# Side-chain swaps in a nanobody against a bacterial SCP2 domain

The target was an SCP2 domain-containing protein from Bacillaceae, possibly represented by just one domain. The site combined β-strands with adjoining loops containing acidic residues and prolines.

Target sequence: MHKQLSMIQEACQERTHLHSILPADPVGVLLEDEHEHWLLTISKEGVVFSNEDFQPWQLKVSAKEGNMAQCLAGEQRLFLYNRMGKLDISGLYRLQLWFESLLWLCREYD

Starting nanobody: EVQLVESGGGLVQAGGSLRLSCVASGIGADLKMMAWYRQPPGNERDWVATIFGSTTQYADSVKGRFTVSRDNAKNTLYLQMNSLEPEDTATYYCWDRIKQIWGQGTLVTVSS

Predicted structure:
Amino acid sequence: MHKQLSMIQEACQERTHLHSILPADPVGVLLEDEHEHWLLTISKEGVVFSNEDFQPWQLKVSAKEGNMAQCLAGEQRLFLYNRMGKLDISGLYRLQLWFESLLWLCREYD
Amino acid sequence: EVQLVESGGGLVQAGGSLRLSCVASGIGADLKMMAWYRQPPGNERDWVATIFGSTTQYADSVKGRFTVSRDNAKNTLYLQMNSLEPEDTATYYCWDRIKQIWGQGTLVTVSS
């Protein structure tokens, strides 16, 4: 999970066009696979992630490592995998849509 | 390298107040994305409060009693703790979410 989280962090820092969709109040996304838990915190003040603190969060995403990696890379839609039973997501629907869009915008261009 | 040092802990009676400090030192020290955690004796660390830029967030158990703040000129993070209860007894840690470093902790004991 660390590789995908690092790519998201770098994209949000480096891609100035993303600044308009970063929230003023931070959004915490708790990410779980079969190996590890991570908190990704996203705001205009910065994007950070940690496996040592897990609060506060407003979205929770649970999936197998391979499915998680594809979603975090922006290669698969969260809602498609959720309907297929490959991913569980909880939290306000507007935040889920926003996060799916953010992951797409953070994807690698190369 | 940045270091975090907490202070202000001690023994206080229930209903009392304490103010904890966390001083950041070293080149590149800032307090932009900080949190307070506490570890009750024999338990895991619990989140207490977070400060991200101008936004503050609190655990439900401390909301209305605790206030997090910072003084950027002094590179110091504060936790004002009011109406203390015995359940607030813990070692309190500051955490820098950007640099991913913990302070050493300061012990707070609340007696009935």

Numbering ran sequentially along each chain rather than following an antibody scheme. All structures and binding effects were computed and would need experimental confirmation. Each candidate carried swaps in the nanobody and was compared with the parent, the best design up to that point.

## 1. F52L

Under F52L, predicted affinity for the target went down. In CDR2, Phe52 had rested against target Pro26 and Thr41, whereas leucine reached only Pro26. Binder Arg97 gained contact with target Val48, but nothing at position 52 replaced the lost packing, which may explain the decline.

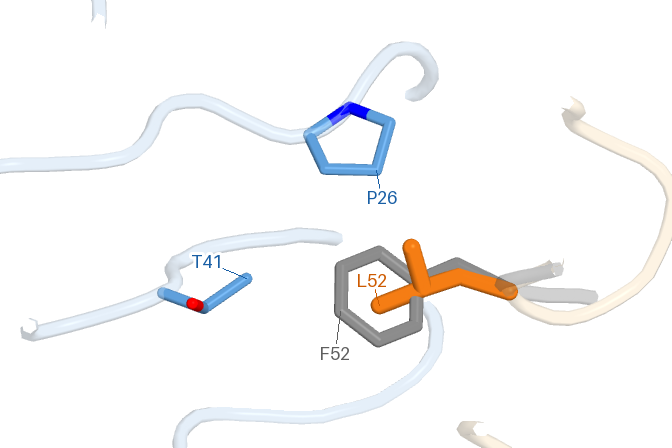
F52L near target Pro26 and Thr41, with the old side chain gray, the new one orange and target residues blue. The close-ups each come from a single predicted structure, whose polar contacts are dashed; the text goes by what most predictions agree on, which may be fewer bonds.

## 2. T55Y

The binder bearing T55Y was predicted to engage the target far less tightly than the parent. Thr55 in CDR2 had hydrogen-bonded to target Asp25 and lain against Pro26. The candidate could not be placed reliably, perhaps because a rigid ring fitted poorly beside this loop.

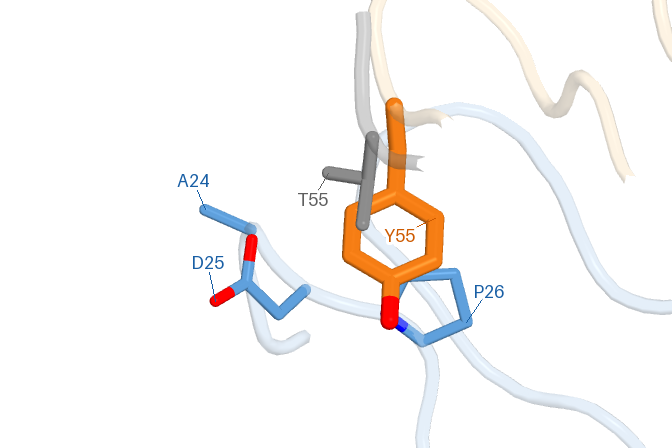
T55Y beside target Ala24, Asp25 and Pro26.

## 3. R97F

R97F seemed to hurt predicted binding. Arg97 in CDR3 had formed a salt bridge with target Asp53 and a hydrogen bond to the Gln55 backbone. Phenylalanine can supply neither, a plausible cause, although its own placement was uncertain.

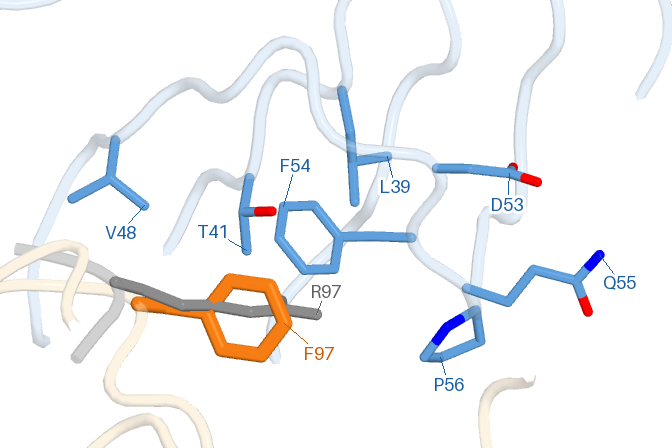
R97F with target residues including Asp53 and Gln55.

## 4. F52S

F52S made the binder bind better in the model, and this candidate became the parent. Serine gave up the CDR2 ring's contact with target Thr41, kept Pro26 and hydrogen-bonded to Glu45. The binder's Gly53 backbone also bonded to that glutamate, while binder Met33 and Arg97 picked up Thr41. These gains apparently outweighed the lost packing.

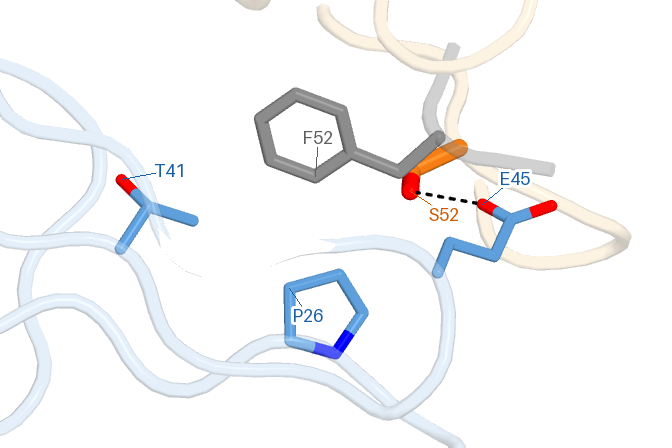
F52S with target Pro26, Thr41 and Glu45.

## 5. M33F, S52F, I98T

Under M33F, S52F and I98T, predicted affinity went up, and all three were carried forward. In CDR1, Phe33 met target Glu45 and Val48, where methionine had met Thr41. The restored Phe52 now covered target Pro26, Thr41, Ser43, Gly46 and Val48, and binder Ser54 took over hydrogen bonding to Glu45. In CDR3, Thr98 only grazed target Val48, which isoleucine had contacted more fully. Broader aromatic coverage may have helped, but no swap could be credited alone.

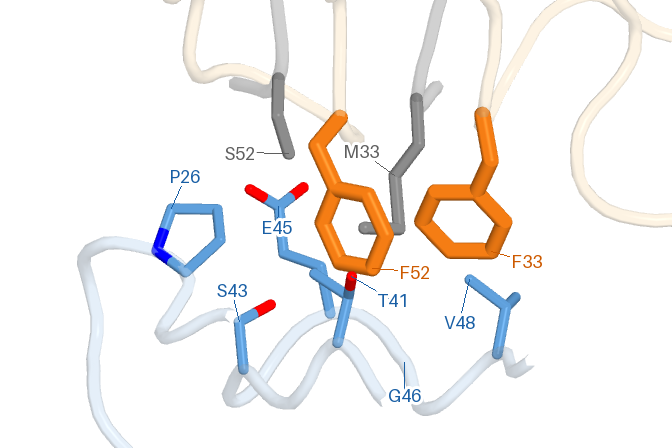
S52F and M33F with target Pro26, Thr41, Ser43, Glu45, Gly46 and Val48.

## 6. F33L, R97F

The binder bearing F33L and R97F was predicted to hold the target far less tightly than the parent. Leu33 merely brushed target Glu45 and Val48. Phe97 lay against Val48 but lacked arginine's hydrogen bond to target Thr41 and salt bridge with Asp53. Binder Phe52 also covered less surface, and new polar contacts elsewhere apparently did not compensate.

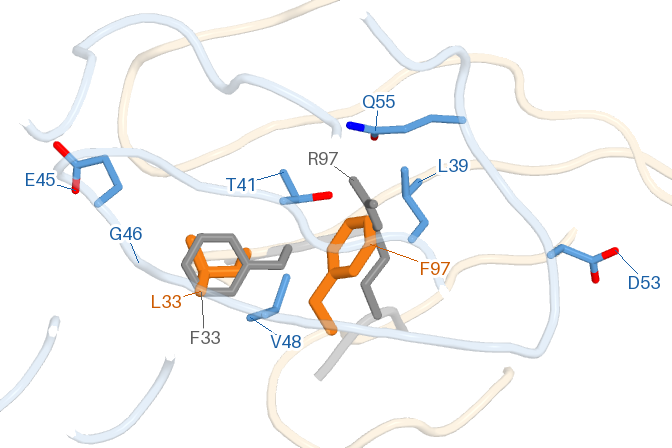
R97F and F33L near target Thr41, Glu45, Val48 and Asp53.

## 7. F52L, G53I, S54G

Together, F52L, G53I and S54G seemed to hurt predicted binding severely. These CDR2 swaps removed the broadly packed ring, added bulk at a glycine and deleted the hydroxyl that bonded to target Glu45. No dependable complex emerged, so the effects could not be separated.

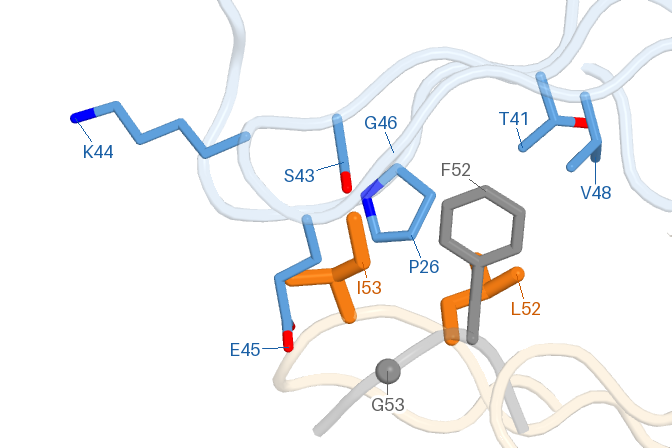
F52L and G53I laid onto the parent's pose, near target Pro26, Thr41 and Glu45.

## 8. F33T

F33T made the binder bind much worse in the model. Threonine lost the CDR1 ring's contact with target Glu45 and scarcely reached Val48, while binder Phe52 lost target Ser43. This single swap suggested that Phe33 both covered the target and supported the other ring.

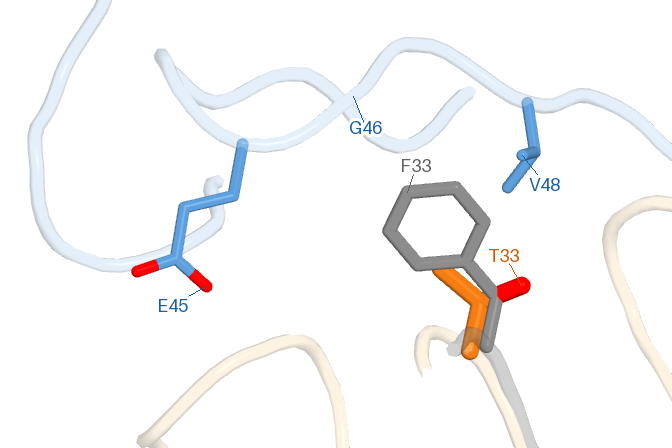
F33T with target Glu45, Gly46 and Val48.

## 9. T50I, F52G, G53S

Under T50I, F52G and G53S, predicted affinity fell sharply. In CDR2, Thr50 had only skimmed target Gln55 and Pro56, and Gly53 had skimmed Glu45. Removing the Phe52 ring was therefore a likely contributor, but the new arrangement was too uncertain to confirm this.

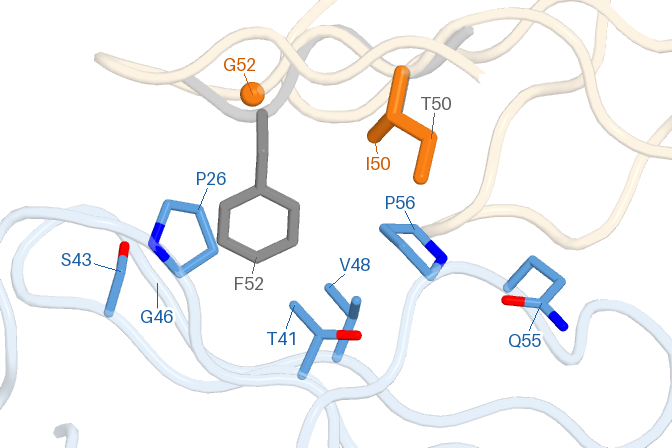
F52G and T50I laid onto the parent's pose, near target Pro26, Thr41, Val48 and Pro56.

## 10. T50L, T55K

The binder bearing T50L and T55K was predicted to engage the target more tightly than the parent, and replaced it. Leu50 reached target Pro26 and Pro56, nonpolar rings that suit a hydrocarbon side chain. Lys55 kept threonine's contact with Pro26 and added a salt bridge with target Asp25. Binder Gln57 left target Pro56 and hydrogen-bonded to the Pro26 backbone. Either CDR2 swap, or both, could have produced the gain.

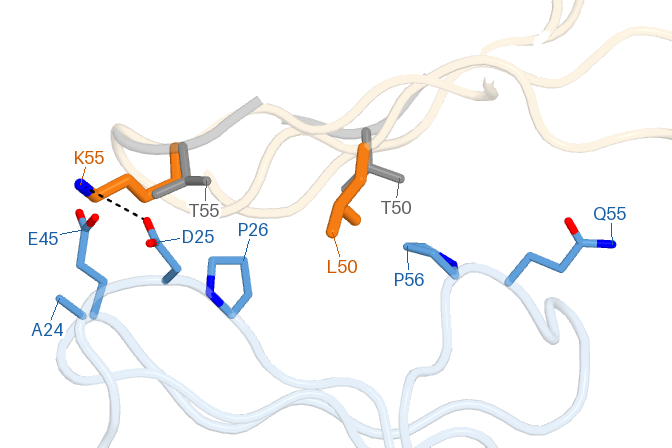
T55K and T50L near target Asp25, Pro26, Gln55 and Pro56.

## 11. F52I, R97Y, T98W

The combination F52I, R97Y and T98W seemed to hurt predicted binding greatly. Ile52 retained only target Thr41 and Gly46. Tyr97 contacted target Val48 and Ser50 and hydrogen-bonded to Asp53, but could not reproduce the salt bridge. Trp98 reached target Gln9, outside the main site. Binder Tyr37 and Trp95 also lost contacts with target Asp53, suggesting that both the strand and loop contacts had weakened.

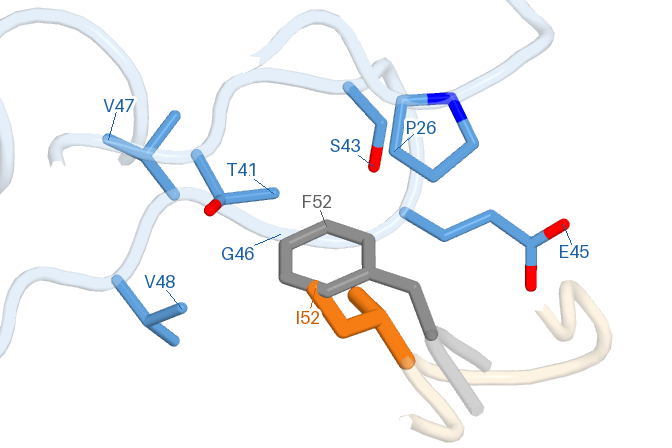
F52I near target Pro26, Thr41, Ser43, Gly46 and Val48.

## 12. L50T, K55G, R97Y

L50T, K55G and R97Y made the binder bind much worse in the model. Thr50 lost the packing against both target prolines, and Gly55 lost the Asp25 salt bridge. Tyr97 traded arginine's bonds to target Thr41 and Asp53 for contacts with Val48 and Gln55. Losing charge pairing at two separate loops probably contributed.

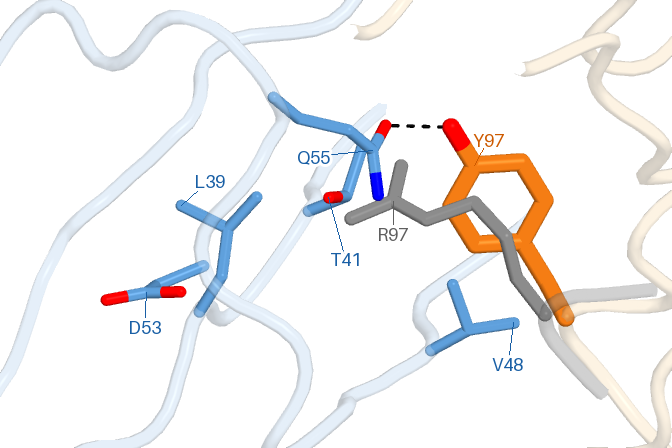
R97Y near target Thr41, Val48, Asp53 and Gln55.

## 13. R97Y

Under R97Y alone, predicted affinity went down. Tyrosine lay against target Val48 without the Thr41 hydrogen bond or Asp53 salt bridge, although binder Gln100 gained contacts with target Phe49 and Ser50. Like R97F, this suggested that a neutral ring could not replace arginine. The steeper losses in candidates 11 and 12 probably also involved their other swaps.

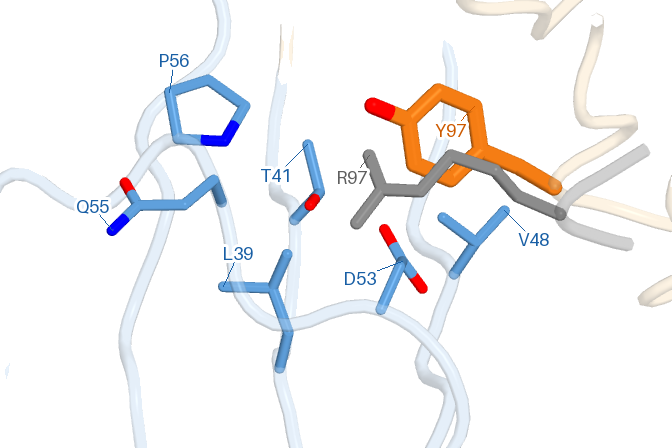
R97Y with target residues including Thr41, Val48 and Asp53.

## 14. F52Y, G53K, S54M

The binder bearing F52Y, G53K and S54M was predicted to engage the target far less tightly than the parent. Methionine removed the Ser54 hydroxyl that bonded to target Glu45, and all three swaps enlarged CDR2. Crowding was possible, but without a trustworthy binding geometry the cause remained open.

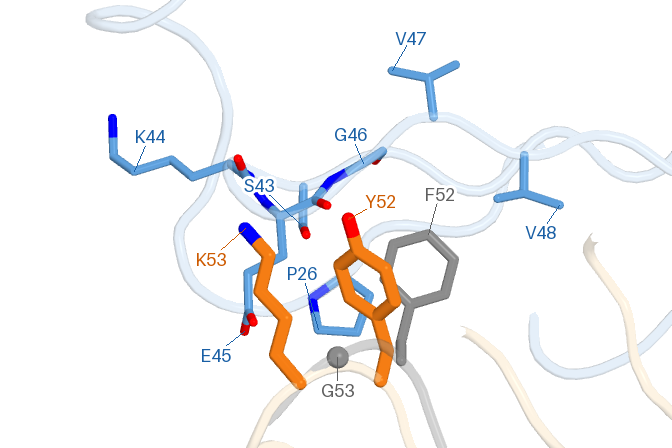
F52Y and G53K laid onto the parent's pose, near target Ser43, Glu45 and Gly46.

## 15. L50V

L50V seemed to hurt predicted binding. The shorter valine kept target Pro56 but not Pro26, and binder Gln57 lost its bond to the Pro26 backbone. Leucine's extra reach therefore appeared useful for spanning the two prolines.

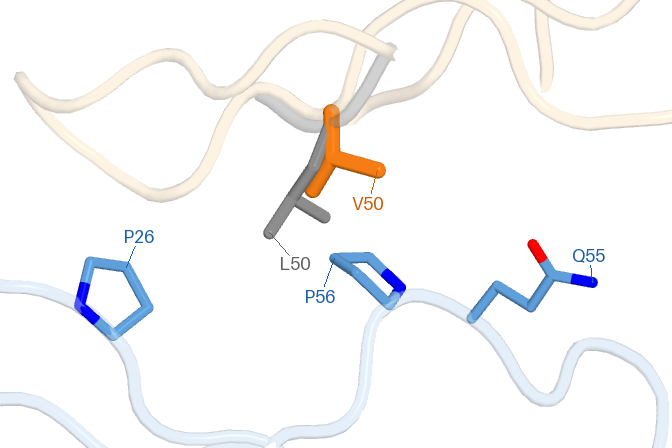
L50V with target Pro26, Gln55 and Pro56.

## 16. F52L, S54D, K55I

F52L, S54D and K55I made the binder bind much worse in the model. The swaps removed the CDR2 ring, introduced a negative charge where serine had bonded to target Glu45, and removed the partner of target Asp25. Repulsion and lost packing were plausible causes, though the candidate's position was unresolved.

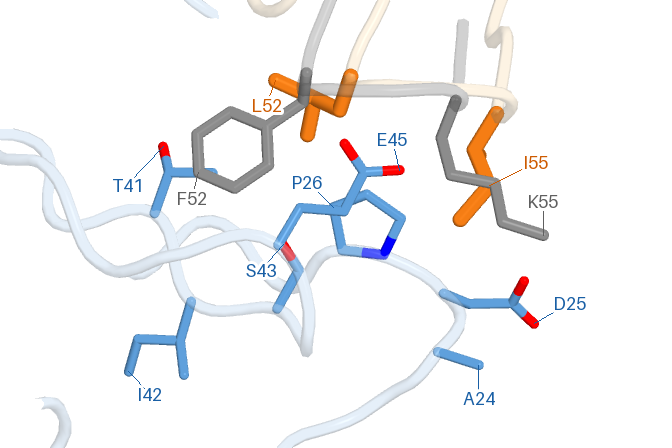
F52L and K55I near target Asp25, Pro26, Thr41 and Glu45.

## 17. F52K

Under F52K, predicted affinity dropped steeply, and no reliable complex was obtained. Despite the nearby target Glu45, a flexible, charged side chain apparently could not replace the ring lying across target Pro26, Thr41, Ser43, Gly46 and Val48.

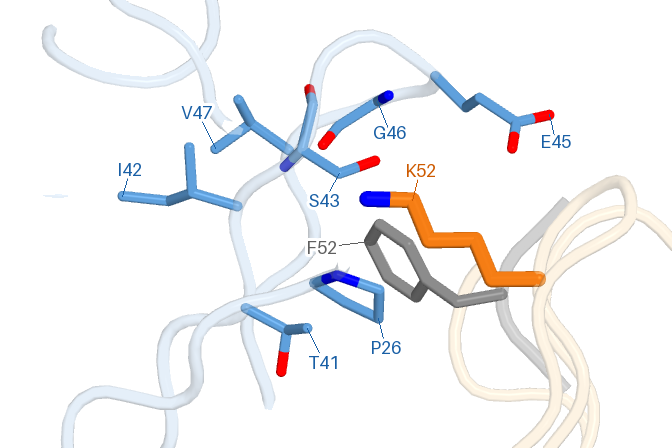
F52K laid onto the parent's pose, near target Pro26, Thr41, Ser43 and Glu45.

## The best design and what the predictions favored

Candidate 10 was the best overall, differing from the start by M33F, T50L, T55K and I98T. It was predicted to bind far better than the starting nanobody, with a confidently modelled interface.

Final sequence: EVQLVESGGGLVQAGGSLRLSCVASGIGADLKFMAWYRQPPGNERDWVALIFGSKTQYADSVKGRFTVSRDNAKNTLYLQMNSLEPEDTATYYCWDRTKQIWGQGTLVTVSS

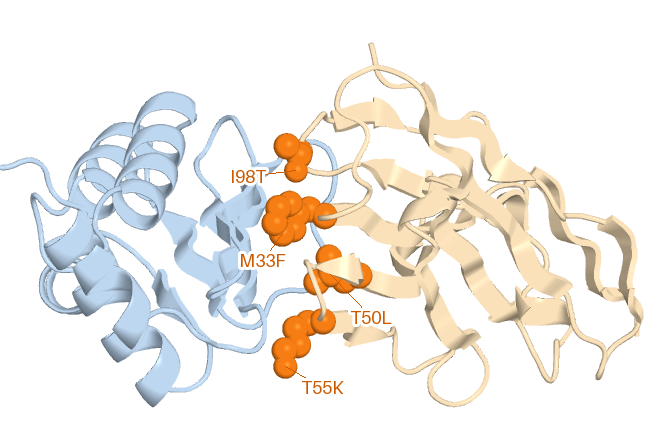
The final complex, with the target pale blue, the binder pale orange and side chains that differ from the start as orange spheres.

The predictions favored binder Phe33 and Phe52 together over the target surface around Gly46 and Val48, with Leu50 spanning target Pro26 and Pro56. Serine at binder position 52 helped while Met33 was present, so that position's preference appeared to depend on its surroundings.

Around this packing, the favored design paired acidic target residues with positive charges or hydrogen-bond donors: binder Lys55 with Asp25, Ser54 with Glu45, and Arg97 with Asp53. Binder Tyr37, Trp47, Trp95 and Trp102 lined the target loop from Glu52 to Pro56, but were never varied.

The predictions argued against shrinking binder position 33 or 50, placing an aromatic residue at 97 or tyrosine at 55, and replacing Phe52 once Phe33 was in place.